# Questions on a minibinder for a DUF6514 family protein

The target is a DUF6514 family protein from uncultured Oscillibacter sp.

Target sequence: MRRCLMGTARCKAQTVCYYLLVEELESGTEAYGVSVECGGEREARRRLTVSGRSVLGLIRRLIQGGVTPVALGDVVEDWLLR

Starting binder: QQDSLEEFLISQIESAGVDVSELFGAPSAEEFVRLLKRRYEEIRENAPDEVKLAFRVFMENPEEGEALRRRLRERRQ

The predicted pose of the binder on its target:
Amino acid sequence: MRRCLMGTARCKAQTVCYYLLVEELESGTEAYGVSVECGGEREARRRLTVSGRSVLGLIRRLIQGGVTPVALGDVVEDWLLR
Amino acid sequence: QQDSLEEFLISQIESAGVDVSELFGAPSAEEFVRLLKRRYEEIRENAPDEVKLAFRVFMENPEEGEALRRRLRERRQ
């Protein structure tokens, strides 16, 4: 699994870092997830989609919203319902 | 439908009017990053967020760009 830095946002005195997670499934297909880090906190959601377009859309929303690790799960759940 | 990340990133860079063959055909990783940053500065003010994210992927993650440069050279015939 590899992790790509996609962007940052500011949260008061801290920097929030947003990562794309890339995994190769047994079929050879890539599955994409996200990770958010801020200070000592980190949250991740793996294997959300096989669509690069879709996961980049999610990451753009995470960065624009300044989404913190604690909020990642709720944002991803809302994103999945669309 | 499988929508490969690499293909999507390349398509976003191309949509900004950048010649992908010229960019990824750079003779060294240093030249690649220099060209990439120059093109990014030219489009930064007007490009959609997805296009800017695609540039940042290669600027912030040089191993992704190096892997692609290698594949493009291998596809030359």

Every structure and effect described here is computed, not measured.

## The central helices and their flanks

Q: Does L23->V + L53->M hurt the starting binder's predicted binding?

A: No, it helps, and this variant becomes the reference, the design that further edits build on. In binder helix 3, L53 rests against target M6 and R60. The longer, flexible methionine also reaches target L56 and I59, plausibly filling a hydrophobic patch better. Binder position 23 makes no lasting target contact either way.

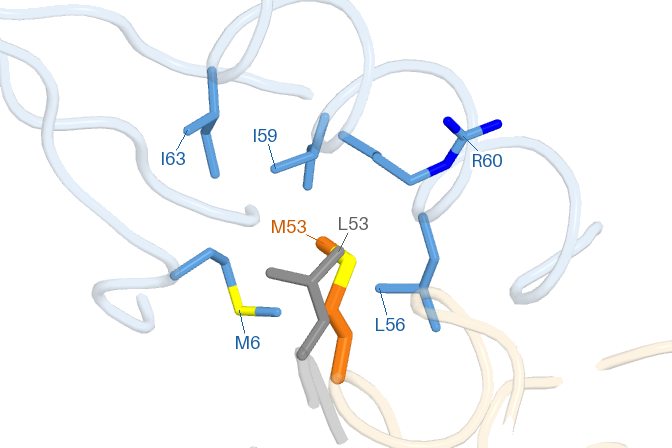
L53->M beside target M6, L56, I59 and R60, with the old side chain gray, the new one orange and target residues blue. In every panel, a dashed line is a polar contact in that particular model; the text goes by what most predictions agree on, which may be fewer bonds.

Q: Plainly, does F8->D + R56->K help or harm predicted binding?

A: It harms it greatly, leaving no reliable model of the complex. F8 in binder helix 1 lies against target R53 and L56, while binder R56 only grazes target M6. Trading the aromatic ring for a small charged group is the likelier cause.

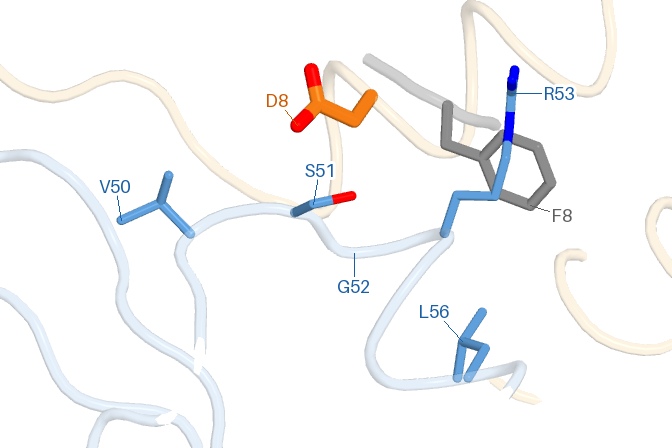
F8->D, overlaid on the reference pose, near target R53 and L56.

Q: What is the verdict on D49->E + E50->N?

A: Detrimental, in the prediction. Binder position 49 keeps its contact with target R60. Binder E50, however, lies along target L56 and G57 and forms a salt bridge with R60, which the shorter, neutral asparagine hardly reaches. The binder also shifts, perhaps for want of that charge pair.

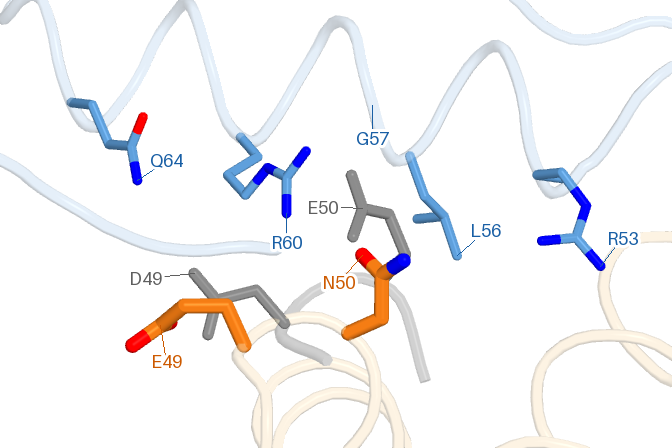
D49->E + E50->N near target L56, G57 and R60.

Q: Is S4->A + E64->L expected to bind worse than the reference?

A: Yes, far worse, with no dependable placement. Binder loop residue S4 only brushes the target, whereas E64 in helix 4 touches target C4 and pairs with target R2. Leucine cannot form that salt bridge, though losing the serine may matter too.

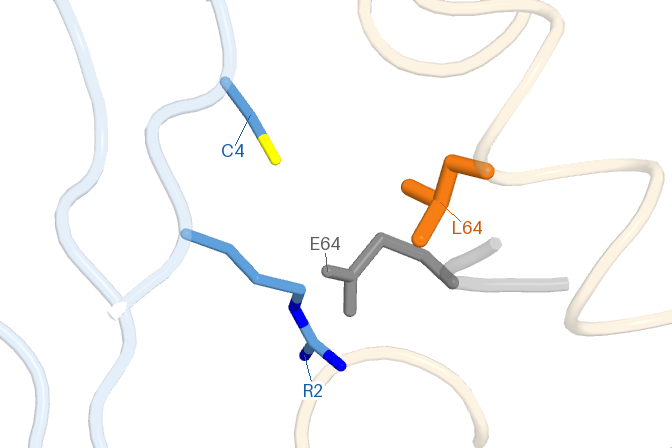
E64->L beside target R2 and C4.

Q: Could we check whether D49->E + E50->D gives the target a stronger predicted partner?

A: It gives a weaker one. Binder E49 still meets target R60, but D50 touches only target L56 and loses the bridge to R60. Aspartate keeps the charge and is one carbon shorter, suggesting that reach matters here.

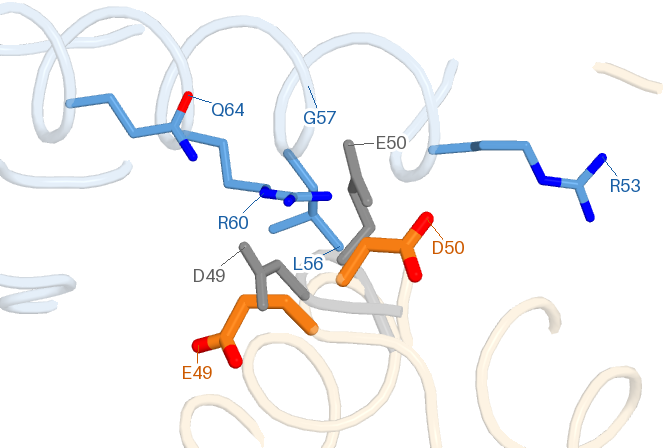
D49->E + E50->D near target L56, G57 and R60.

## The N-terminal segment and helix 4

Q: Is it true that L5->N + F8->I is predicted to bind more poorly than the reference?

A: Yes, much more poorly, and no convincing complex emerges. Binder L5 nestles against target Y32, G52 and L56, with F8 alongside on target R53 and L56. A polar asparagine and a smaller, branched isoleucine probably cover this surface badly.

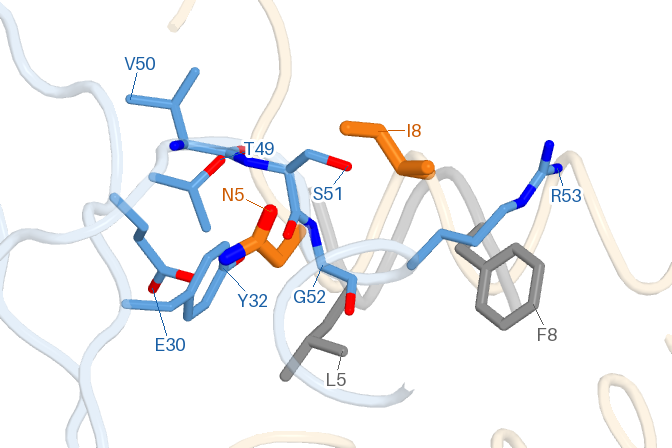
L5->N + F8->I, overlaid on the reference pose, near target Y32, G52 and R53.

Q: Does D3->E + E60->Q hurt modelled binding?

A: No, it helps, and both edits enter the reference. Binder D3 makes a backbone hydrogen bond with target G52. Glutamate keeps it, adds another to target V50 and forms a salt bridge with target R53, perhaps through its extra reach. Binder position 60, previously without steady contact, now skims target C4 and L5.

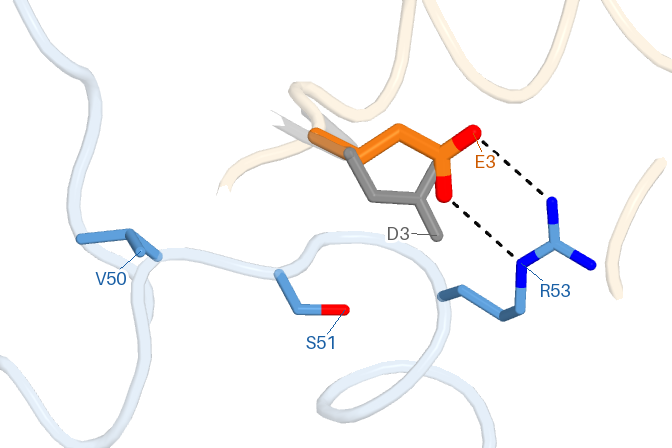
D3->E beside target V50, S51 and R53.

Q: Put simply, does G17->K + A67->R help or harm predicted binding?

A: It helps, and this becomes the reference. In binder helix 4, A67 has no stable partner, but the long, positive arginine reaches target E30. That salt bridge may explain the gain, since binder loop position 17 holds no target contact before or after.

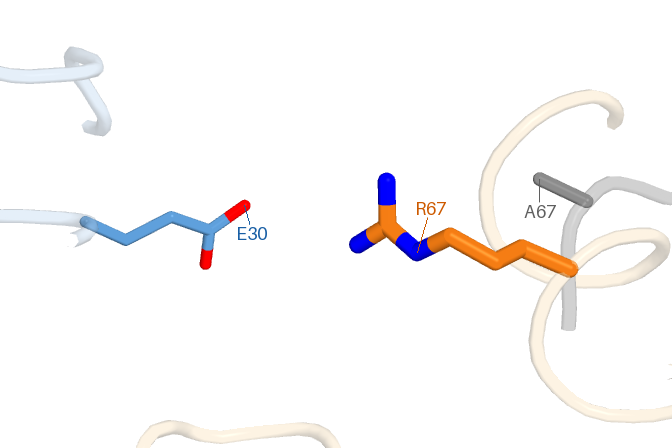
A67->R near target E30, with the old binder overlaid on the new pose.

Q: What is the verdict on A54->G + R67->I?

A: Strongly detrimental to predicted binding. Isoleucine gives up the bridge to target E30. Binder position 54 grazes target L56 with either residue, but glycine may loosen helix 3, so both edits could contribute.

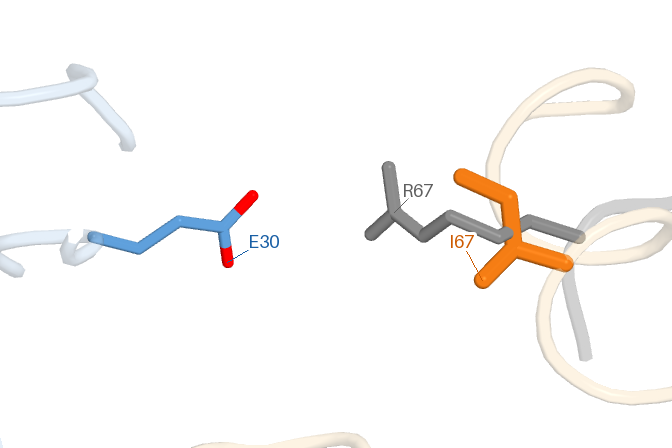
R67->I near target E30.

Q: Is L5->M + F8->W modelled as binding worse than the reference?

A: Yes, far worse. Binder M5 keeps target Y32 and L56 while exchanging G52 for L20, and binder W8 keeps target R53 and adds L56. These contacts do not explain the drop, though the longer or bulkier side chains may fit awkwardly.

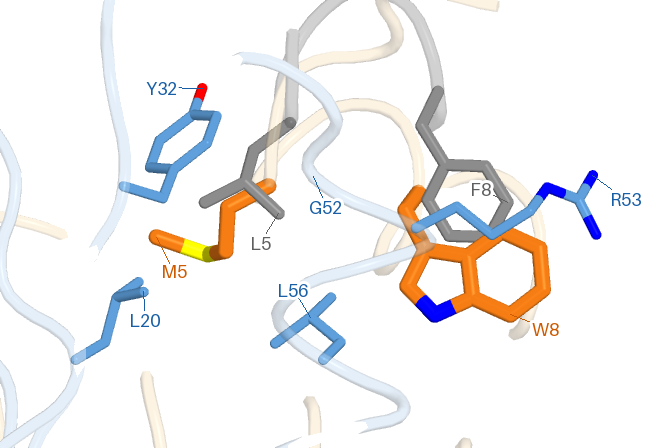
L5->M + F8->W among target L20, Y32, R53 and L56.

Q: Can we check whether E3->Q + F8->E makes a stronger predicted partner?

A: It makes a weaker one. Binder Q3 retains the backbone bond to target G52, and E8 even gains a salt bridge with target R53. But E8 also sets a charge against hydrophobic target L56, so the bridge may be poor compensation for the lost ring.

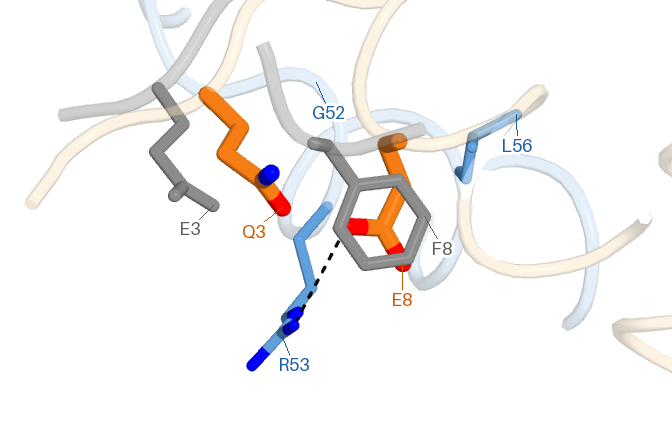
E3->Q + F8->E beside target G52, R53 and L56.

## Helix 3 and the loops

Q: A colleague asks whether L5->H + M53->I is expected to bind more poorly. Is it?

A: Yes, much more poorly, with no trustworthy placement. Binder L5 and M53 both lean on target L56, and M53 also spans target M6, I59 and R60. Histidine is more polar and isoleucine shorter, so two hydrophobic contacts probably suffer together.

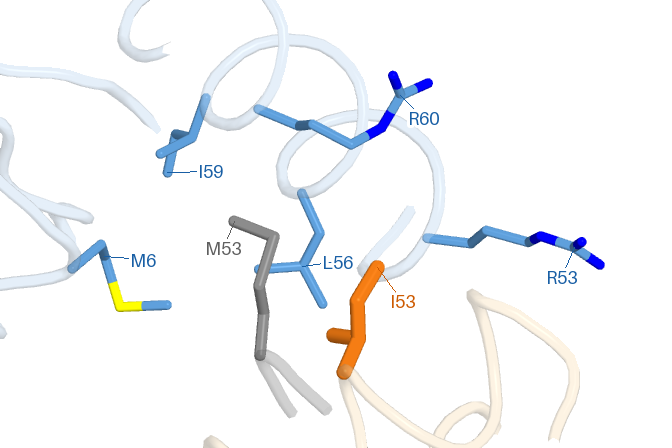
M53->I, overlaid on the reference pose, near target M6, L56, I59 and R60.

Q: Does S4->V + D49->Q hurt predicted binding?

A: Yes, severely, and the binder's position becomes uncertain. Binder D49 sits against target R60, where glutamine would remove a complementary charge. Binder S4 lightly touches target Y32, V50 and G52. Serine often caps the start of a helix, which valine cannot do, but either explanation is conjecture.

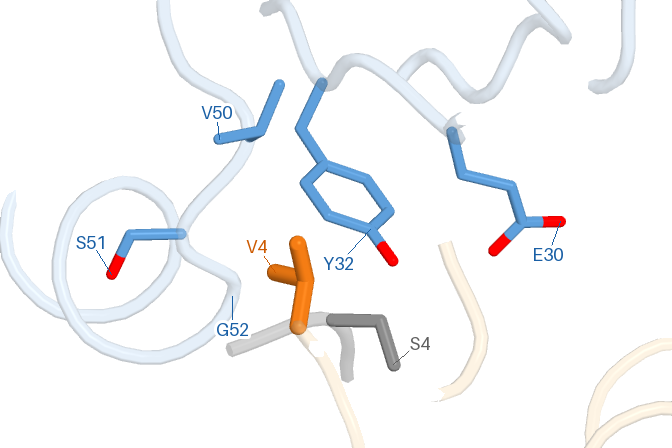
S4->V near target Y32, V50 and G52.

Q: In plain terms, does M53->L + R56->E help or harm computed binding?

A: It harms it greatly. Leucine only skims the target patch that binder M53 fills, and misses target I59. Binder E56 loses arginine's packing and hydrogen bond to the backbone of target M6. This fits a preference for methionine, without separating the two edits.

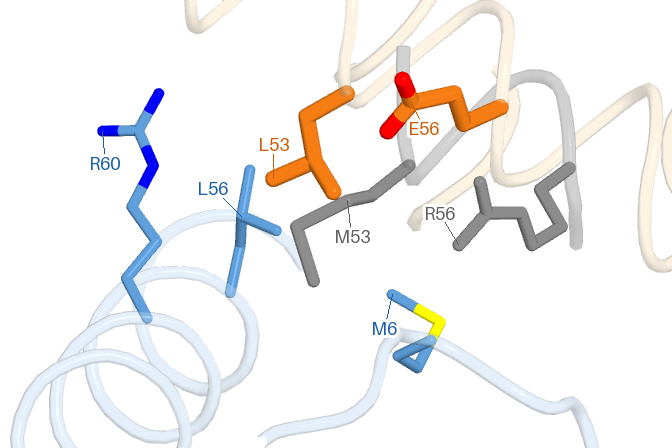
M53->L + R56->E near target M6, L56 and R60, with the old binder overlaid on the new pose.

Q: And the verdict on D49->E + N61->D?

A: Neutral in the prediction, so the reference stands. Binder E49 stays against target R60, and loop residue D61 turns a faint contact with target R2 into a salt bridge, for no net gain. Tolerance of D49->E here suggests that position 50 caused the earlier losses involving that edit.

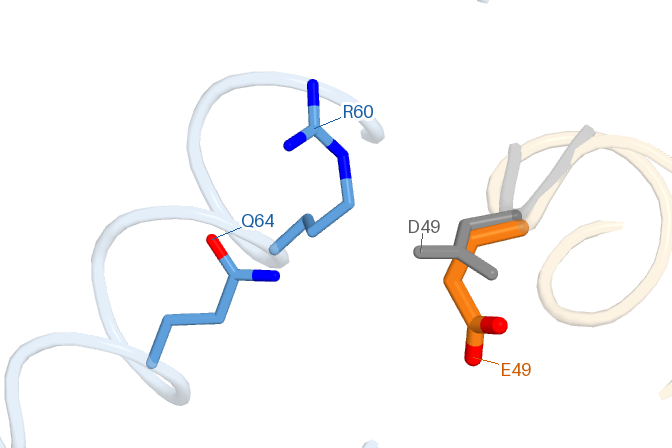
D49->E beside target R60 and Q64.

Q: Is Q1->V + E3->R predicted to bind worse than the reference?

A: Yes, far worse. Binder position 1 has no steady contact either way. Binder R3 swaps the backbone bond with target G52 for one with target Y32, the binder shifts, and its E50 loses the bridge to target R60. Repulsion between the new arginine and target R53 is a possible cause.

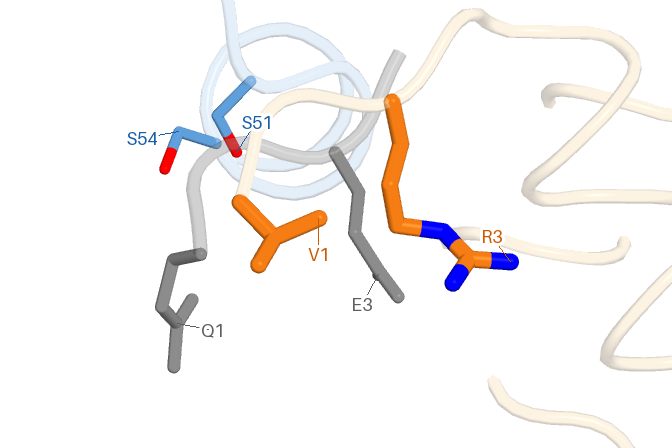
Q1->V + E3->R near target S51 and S54.

Q: Could we check whether Q1->I + R56->S gives the target a stronger predicted partner?

A: Yes, it does, and both edits are kept. Binder I1 now brushes target V50 and S51, binder Q2 settles on target T29, and binder E3 regains a backbone bond to target V50. Binder S56 gives up the hydrogen bond to target M6 and only grazes target L5, so that bond appears dispensable. A better seated N-terminus may explain the gain.

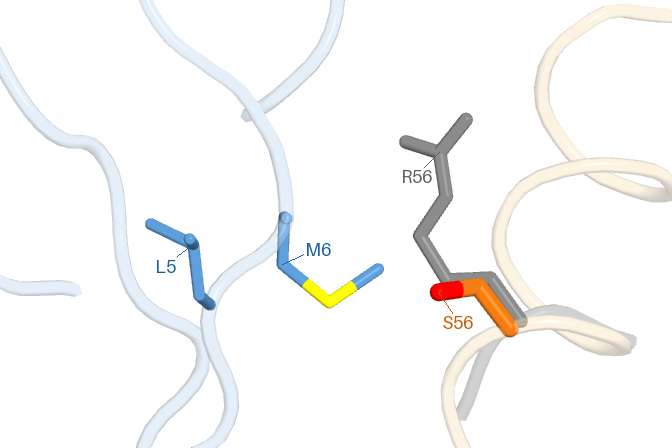
R56->S beside target L5 and M6.

## The whole interface

The best design carries Q1->I + D3->E + G17->K + L23->V + L53->M + R56->S + E60->Q + A67->R. Its predicted binding is far better than the starting binder's, and its interface is modelled with confidence.

Final binder: IQESLEEFLISQIESAKVDVSEVFGAPSAEEFVRLLKRRYEEIRENAPDEVKMAFSVFMQNPEEGERLRRRLRERRQ

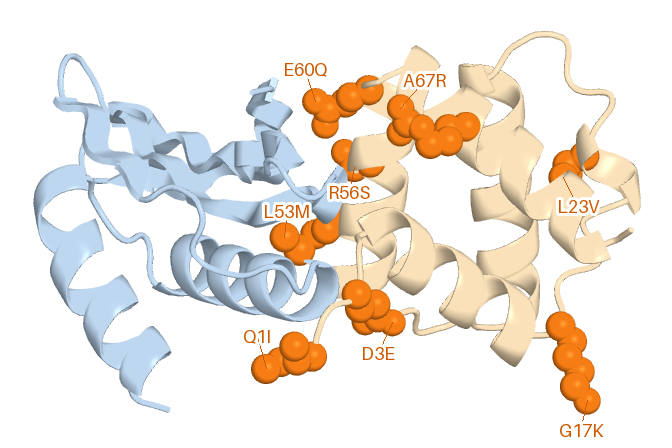
The final complex, with the target pale blue, the binder pale orange and side chains that differ from the start as orange spheres.

The predictions favor a hydrophobic center with charged partners around it, although paired edits leave each position's role an inference. In the center, they favor binder L5 on target Y32 and L56, binder F8 on target R53, and binder M53 across target M6, L56, I59 and R60. Binder V57, never varied, adds packing on target C4, M6 and L20.

Around that center, they favor glutamates at binder positions 3, 50 and 64, paired respectively with target R53, R60 and R2, and an acidic residue at binder position 49. The N-terminal backbone bonds to target V50 and G52. Arginine also appears useful at binder position 67, though its bridge to target E30 is not among the final design's main contacts.

The changes to avoid are those seen in variants with weaker predicted binding: polar or larger residues at binder positions 5 and 8, branched ones at 53, shorter ones at 50, a positive charge at 3, and loss of the acid at 64.